User: Which surface of the target, an IrrE N-terminal-like domain-containing protein, does this 66-residue minibinder cover?

Target: MDELITYLINWGFDHGFGVTFTDQLPTSLAGFSSQKDKAVWINTSWRNKPEYGFVVAHEMGHLIGGDEGINRYSSPSLSIKNEYAANVYGVKLIKNYASRQDIEINNRTAFCQTFGIPLVLADLI

Starting binder: MKLLESLREIRRKIRRVKRLKRKLDESGDYSVSEISELVSVIRDIMYGYGLDPRKSRFFSFENYSR

Predicted structure:
């Protein structure tokens, strides 16, 4: 997990994006993307720790997609379209990482478990 | 003295962040405007310490308090 997060931070830096980790966000908020800061903010107080790599990748998807303001990780409104696109992009970034490490995808569920991708997204692998 | 005033301002902002965070944690929910306010204050604190959120990797008050 630490290697994936390091890859994503460096990927973000190479694309002009920052990653700020903080413990000062509400525990129910995993993170968010900020077009104003050109950065993602990640909550180290969030309780679903195994998914942090995917949260970073997902929020980078929002920045690439040009999404505005704060998008809830599980919002059911208009942001559902943006959330799906961010999920697709987040999975893409993690698959790119896996490819660079010569990791083959032999089992979608195992891949999700290895990289902290929610199992409901296994069909995107 | 400007340094002491700057430190007092930063401490006031830290207290405000802690109050806002506690309120949101106790309610179990948040609005976009509440998160935007909280983030704006955290951002101001970071700039007060000379940190740029675009370049920073980790930020905790404990690393930058007295």
């Amino acid at each position: 997990m630490d290697e994936l997060i390091t890859y994503l931070i460096n990927w973000g830096f190479d694309h002009g994006f920052g990653v700020t980790f903080t413990d000062q966000l509400p525990t129910s908020l995993a993170g968010f993307s900020s077009q104003k800061d050109k950065a993602v903010w990640i909550n180290t107080s969030w309780r679903n720790k195994p998914e942090y790599g995917f949260v970073v990748a997902h929020e980078m998807g929002h920045l690439i997609g040009g999404d505005e303001g704060i998008n809830r990780y599980s919002s059911p409104s208009l942001s559902i379209k943006n959330e799906y696109a961010a999920n697709v992009y987040g999975v893409k970034l993690i698959k790119n990482y896996a490819s660079r490490q010569d990791i083959e995808i032999n089992n979608r569920t195992a891949f999700c478990q290895t990289f902290g991708i929610p199992l409901v997204l296994a069909d995107l692998i | 003295m400007k340094l002491l005033e700057s430190l007092r301002e930063i401490r006031r902002k830290i207290r405000r962040v802690k109050r806002l965070k506690r309120k949101l944690d106790e309610s179990g929910d948040y609005s976009v405007s509440e998160i935007s306010e909280l983030v704006s204050v955290i951002r101001d604190i970071m700039y007060g310490y000379g940190l740029d959120p675009r370049k920073s990797r980790f930020f905790s008050f404990e690393n930058y308090s007295r």

Model: The binder's two helices cover the target's Gln24 to Leu29 loop and its strand residues Phe32 and Trp41, while the binder's tail runs along the target strand at Thr20 to Thr22. All structures and outcomes here are computed predictions, not measurements. Each round makes replacements in the working design, meaning the best binder so far.

User: What do K21Y and V39E do?

Model: Binder Lys21, in the first helix, lies against target Gln24 and Leu25, and Val39, in the second, against target Phe32 and Trp41. The predicted effect is strongly negative. No reliable bound arrangement emerges. Burying a charge against aromatic rings is a plausible cause, though the tyrosine may contribute.

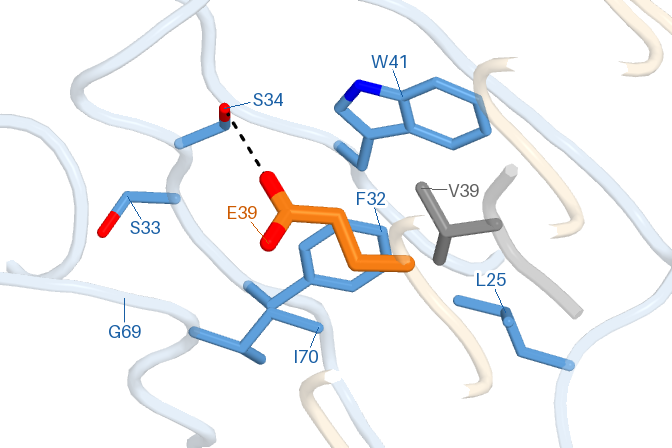
V39E near target Phe32 and Trp41, with the old side chain gray, the new one orange and target residues blue. Here and below, any dashes link polar atoms that lie close in one sampled model; the description keeps to bonds found in a majority of the models.

User: What about I35V and F58Q?

Model: Binder Ile35, in the second helix, touches target Pro26, Leu29 and Ile70, and the tail's Phe58 meets target Phe21. The predicted effect is about neutral, so neither is kept. Valine loses Pro26, while glutamine still reaches Phe21, suggesting some tolerance at both positions.

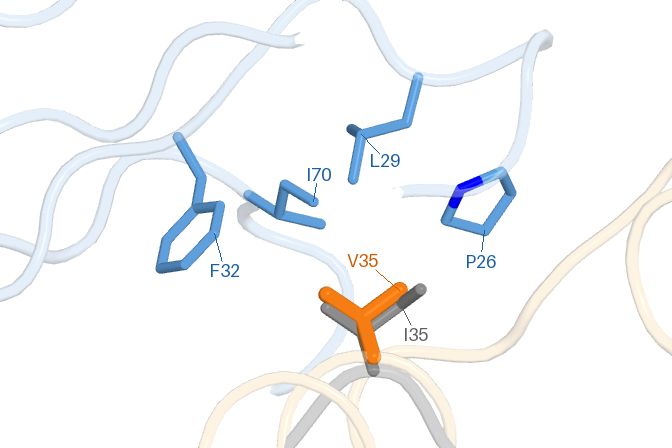
I35V with target Pro26, Leu29, Phe32 and Ile70.

User: And R57M with F58V?

Model: In the binder's tail, Arg57 touches target Ile9 and forms a backbone hydrogen bond with target Phe21, on which binder Phe58 rests. Again the prediction is essentially neutral, and the working design stays. Methionine loses Ile9 and valine only grazes Phe21, but the backbone bond survives and may matter more.

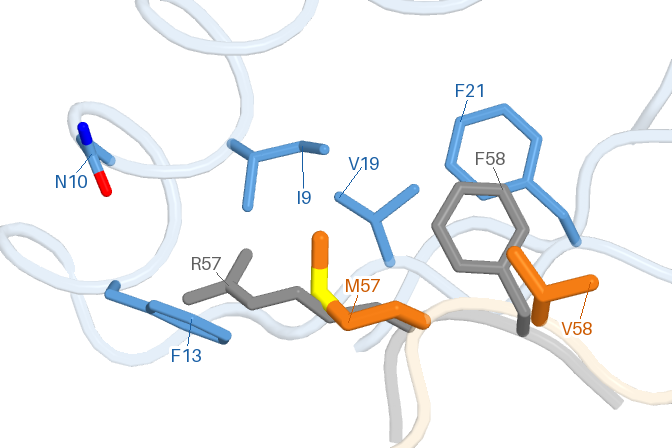
R57M and F58V with target Ile9, Val19 and Phe21.

User: How do V32H and S60T fare?

Model: Binder Val32, early in the second helix, hardly reaches target Ile70, and the tail's Ser60 hydrogen-bonds to target Asp23. This round has a positive predicted effect, and both replacements are kept. Histidine nestles against target Phe32, Glu68, Gly69 and Ile70, hydrogen-bonding to Glu68, while threonine touches Asp23 without the bond. A polar ring filling unused space may explain the gain, but neither change is tested alone.

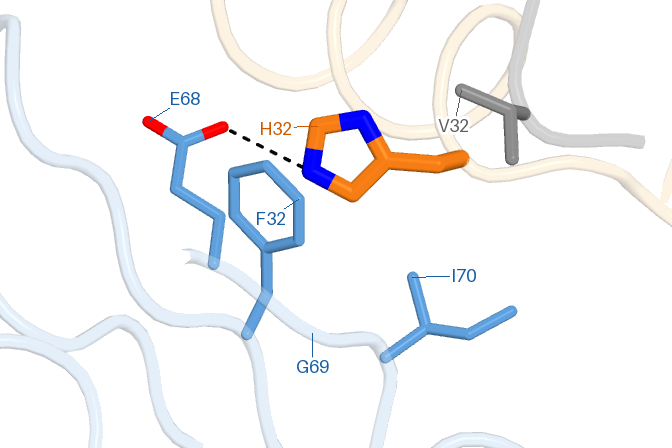
V32H with target Phe32, Glu68, Gly69 and Ile70.

User: What comes of I35V, S36A and R57I?

Model: Binder Ile35 contacts target Pro26, Leu29, Phe32 and Ile70, its neighbour Ser36 brushes target Phe32, and Arg57 pairs its backbone with target Val19 and Phe21. The predicted effect is roughly neutral, and nothing carries forward. Valine gives up Pro26 and Ile70, but the other two positions keep their contacts, perhaps explaining the small difference.

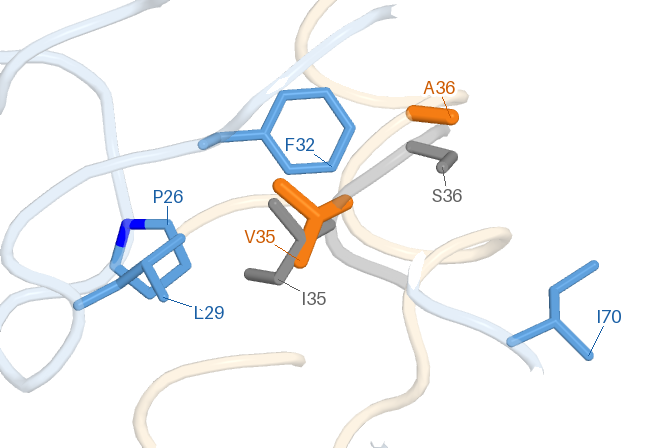
I35V and S36A with target Pro26, Leu29, Phe32 and Ile70.

User: And I14K, L24M and R57I?

Model: In the binder's first helix, Ile14 has no lasting target contact and Leu24 touches target Pro26. Binder Arg57 pairs with target Val19 and Phe21. Together the replacements have a positive predicted effect and join the working design. Lysine makes no steady contact, methionine stays on Pro26, and isoleucine pairs only with Phe21. These contacts do not explain the gain.

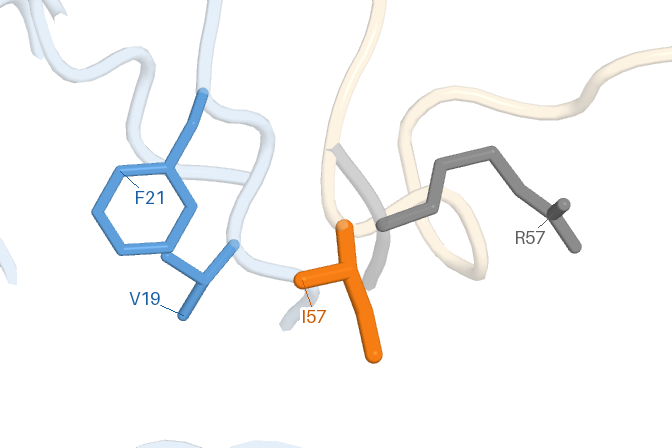
R57I with target Val19 and Phe21.

User: What happens with R43E and F58W?

Model: Binder Arg43, in the second helix, forms a salt bridge with target Asp37, leans on target Trp41 and sits near the like-charged target Lys36. Binder Phe58 touches target Phe21 and Thr44. The predicted effect is large and negative. Glutamate bridges to Lys36 but faces Asp37's negative charge, while tryptophan keeps the phenylalanine's partners. Complementing Asp37 may matter more than complementing Lys36, although tryptophan's bulk could also hurt.

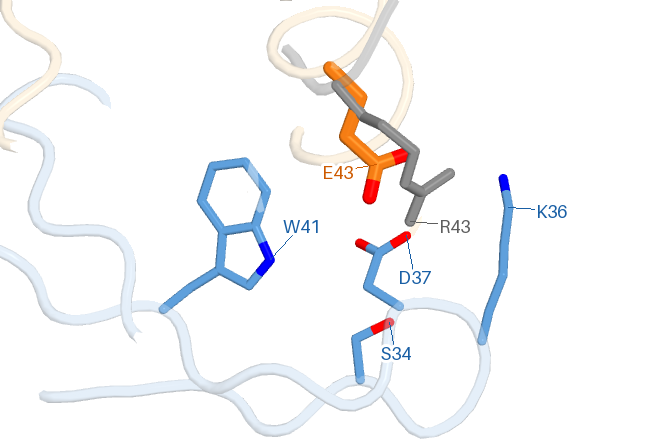
R43E with target Lys36, Asp37 and Trp41.

User: How about K21I and P53T?

Model: Binder Lys21 lies on target Gln24 and Leu25. Pro53, in the binder's tail, touches target Asp37 and Trp41, and its backbone bonds to target Thr20. Here the predicted effect is negative. Isoleucine keeps the lysine's partners, but threonine retains only Trp41. Proline's rigid ring may help position the tail.

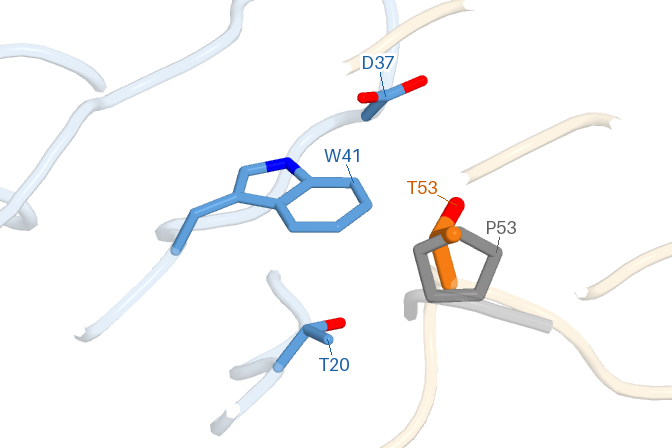
P53T with target Thr20, Asp37 and Trp41.

User: What do I35T and V39F give?

Model: Binder Ile35 sits against target Leu29, Phe32 and Ile70, and Val39 against target Phe32 and Trp41. A strongly negative effect is predicted. Threonine trades Leu29 and Ile70 for a hydrogen bond to target Arg72, while phenylalanine additionally reaches target Ser34, Asp37 and Ile70. More contact need not mean better fit: the ring may displace the helix, and threonine may be too polar for this patch.

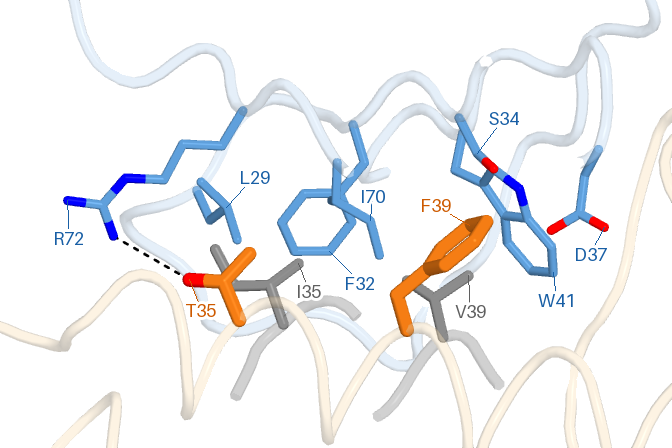
V39F and I35T with target Leu29, Phe32, Trp41 and Arg72.

User: And R43K, S56M and F59V?

Model: Binder Arg43 engages target Asp37 and Trp41. In the tail, Ser56 skims target Val19, and Phe59's backbone bonds to target Phe21 and Thr22. The predicted effect comes out sharply negative. Yet lysine keeps the salt bridge and Trp41, methionine's backbone bonds to target Thr20, and valine keeps its backbone bonds and touches Thr20. The contacts offer no clear explanation.

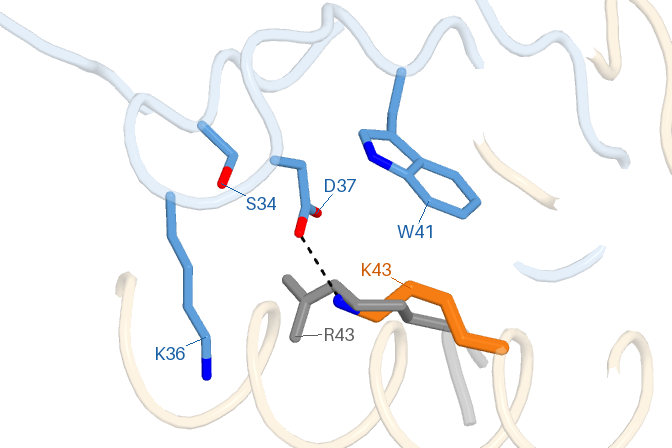
R43K with target Lys36, Asp37 and Trp41.

User: What about Y30R and T60N?

Model: Tyr30, between the binder's helices, rests on target Pro26 and Arg72 and hydrogen-bonds to target Ser28 and Arg72. Binder Thr60 touches target Asp23. This pair's predicted effect is strongly negative. Arginine merely grazes target Ser28, Leu29 and Tyr73, while asparagine stays on Asp23. Losing the tyrosine's packing and bonds seems the likelier cause.

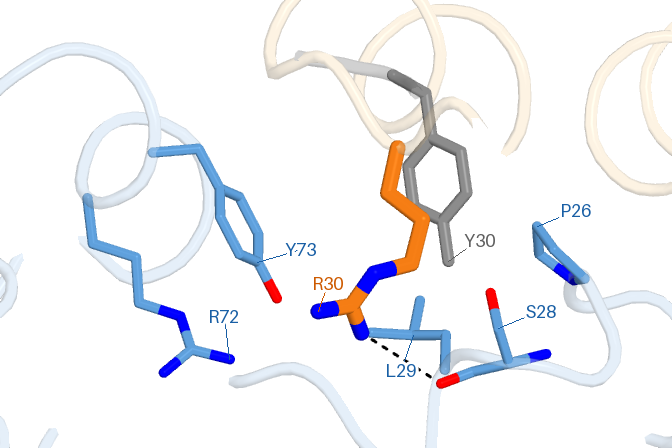
Y30R with target Pro26, Ser28, Arg72 and Tyr73.

User: How do V39L and R43L do?

Model: Binder Val39 contacts target Phe32 and Trp41, and Arg43 contacts target Asp37 and Trp41. The predicted effect is negative by a wide margin. Both leucines keep those neighbours, but the salt bridge disappears. That loss, crowding at binder position 39, or both could be responsible.

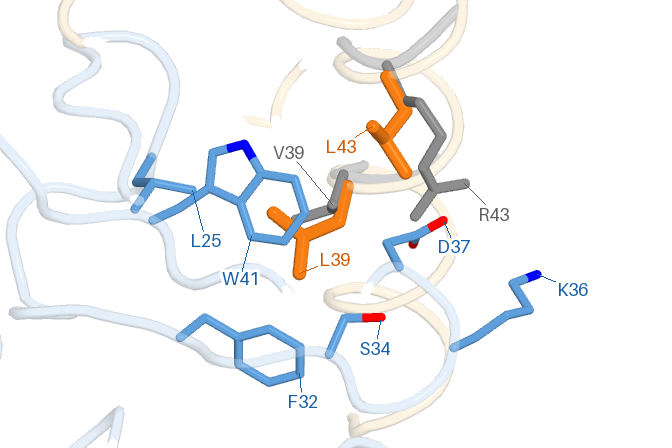
R43L and V39L with target Phe32, Asp37 and Trp41.

User: And S56N with I57K?

Model: Binder Ser56 brushes target Val19, and Ile57 pairs its backbone with target Phe21. A negative effect is predicted. Asparagine makes only glancing contacts, while lysine lies on target Ile9 and Phe13 without the pairing. Bonds from the tail to target Thr20 and Thr22 also vanish, suggesting that it shifts against the strand.

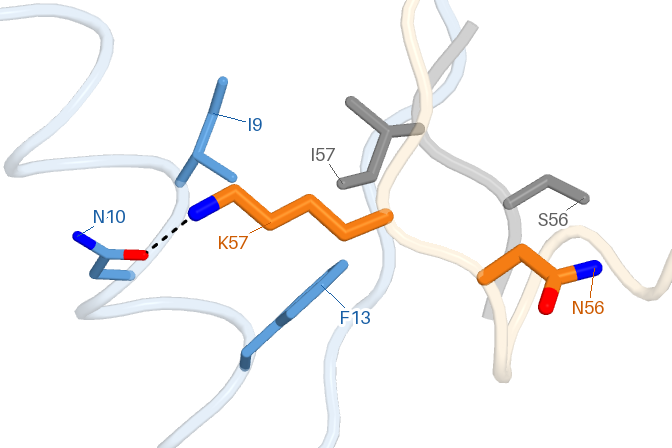
I57K and S56N with target Ile9, Asn10 and Phe13, the old binder superimposed on the new pose.

User: What follows from K21S, S31W and M46F?

Model: Binder Lys21 touches target Gln24 and Leu25, loop residue Ser31 skims target Ile70 and Arg72, and Met46, in the second helix, meets target Thr20 and Trp41. The predicted effect is heavily negative. The binder cannot be placed with confidence, so lost packing from serine or crowding by the new rings remains conjecture.

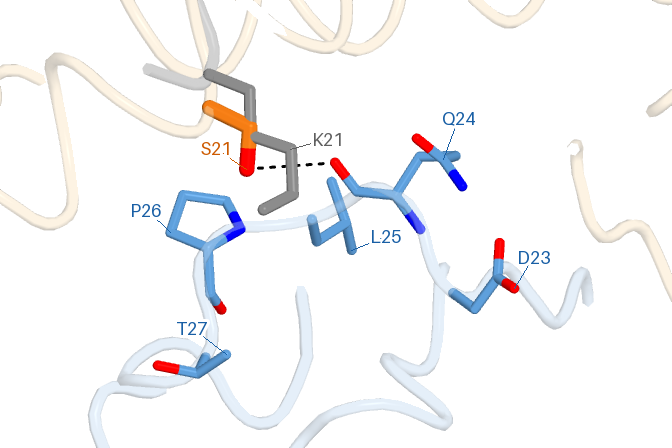
K21S with target Gln24, Leu25 and Pro26.

User: What about I35V and S56T?

Model: Binder Ile35 touches target Leu29, Phe32 and Ile70, and Ser56 scarcely reaches target Val19. The predicted effect is positive, and the working design takes both. Valine lets go of Ile70, threonine's backbone bonds to target Thr20, and the tail gains contacts with target Ile9, Thr22 and Asp23. Since I35V appears earlier in neutral combinations, threonine's preference for extended backbones is a plausible explanation, though its contribution is not isolated.

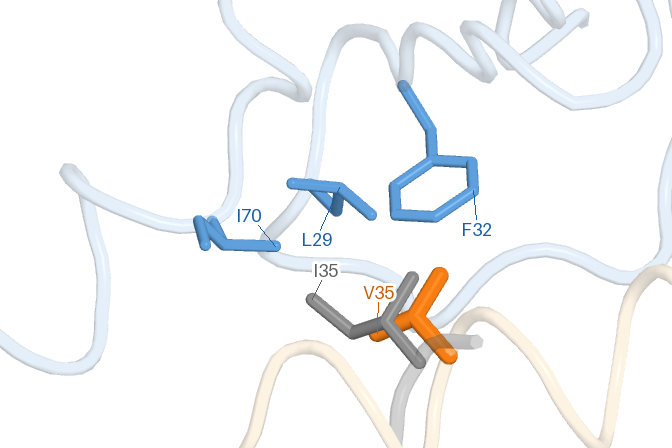
I35V with target Leu29, Phe32 and Ile70.

User: And H32V, V39A and T60S?

Model: Binder His32 touches target Phe32 and bonds to the target's Glu68 backbone. Binder Val39 meets target Phe32 and Trp41, and Thr60 meets target Thr22 and Asp23. The round has a large negative predicted effect. Valine reaches only target Ile70, alanine keeps both aromatic partners, and serine hydrogen-bonds to Asp23. Undoing an earlier favorable pair probably hurts, and alanine may fill its space less well.

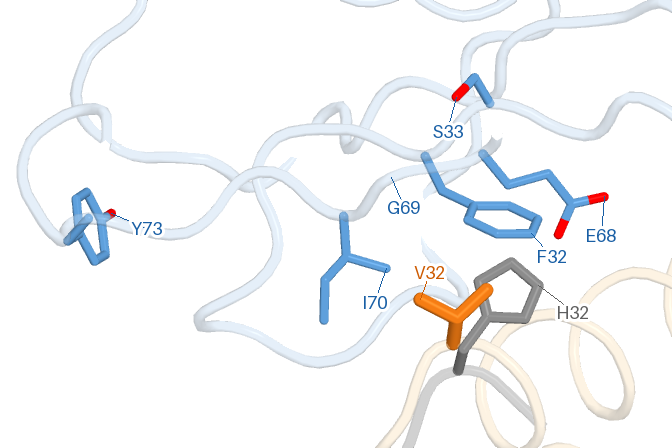
H32V with target Phe32, Glu68 and Ile70.

User: How do T60N and F61N fare?

Model: Binder Thr60 rests on target Thr22 and Asp23, while Phe61 touches target Gln24 and bonds through its backbone to Asp23. The effect is predicted to be strongly negative. Binder Asn60 hydrogen-bonds to target Asp23 and Thr44 but leaves Thr22, and Asn61 keeps the phenylalanine's partners. The contacts explain little, though new polar bonds may not repay the cost of shedding water.

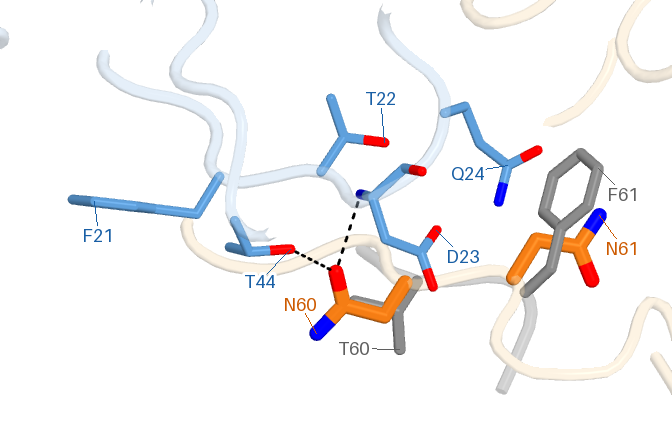
T60N and F61N with target Thr22, Asp23, Gln24 and Thr44.

User: Which design is best overall, and what does this target want?

Model: The best carries I14K, L24M, V32H, I35V, S56T, R57I and S60T. Their combined predicted effect is strongly positive relative to the start, and the interface is modelled with confidence.

Final binder: MKLLESLREIRRKKRRVKRLKRKMDESGDYSHSEVSELVSVIRDIMYGYGLDPRKTIFFTFENYSR

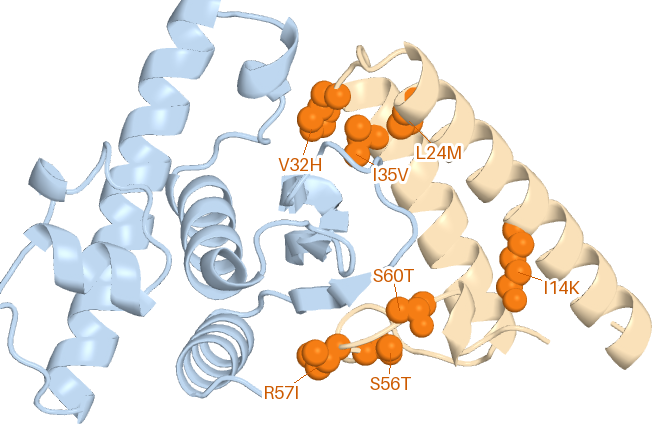
The whole final complex, with the target pale blue, the binder pale orange and side chains that differ from the start as orange spheres.

Because replacements come in groups, preferences at single positions are inferences. On the binder's second helix, the predictions favor compact hydrophobic residues: valine at 39 against target Phe32 and Trp41, and valine or isoleucine at 35 against target Leu29. Flanking these, they favor binder His32 near target Glu68 and binder Arg43 opposite target Asp37. Binder Lys21 and Tyr30 cover the target's Gln24 to Ser28 stretch, and binder Met46 helps cover its Trp41.

In the binder's tail, the predictions favor backbone bonds along target Thr20 to Asp23, with proline at 53, threonine at 56 and 60, and phenylalanine at 59 and 61. Positions 57 and 58 allow some variety while the pairing holds. The predictions disfavor combinations that charge or resize binder Val39, replace its Lys21, Tyr30 or Arg43, or loosen its tail from the target strand.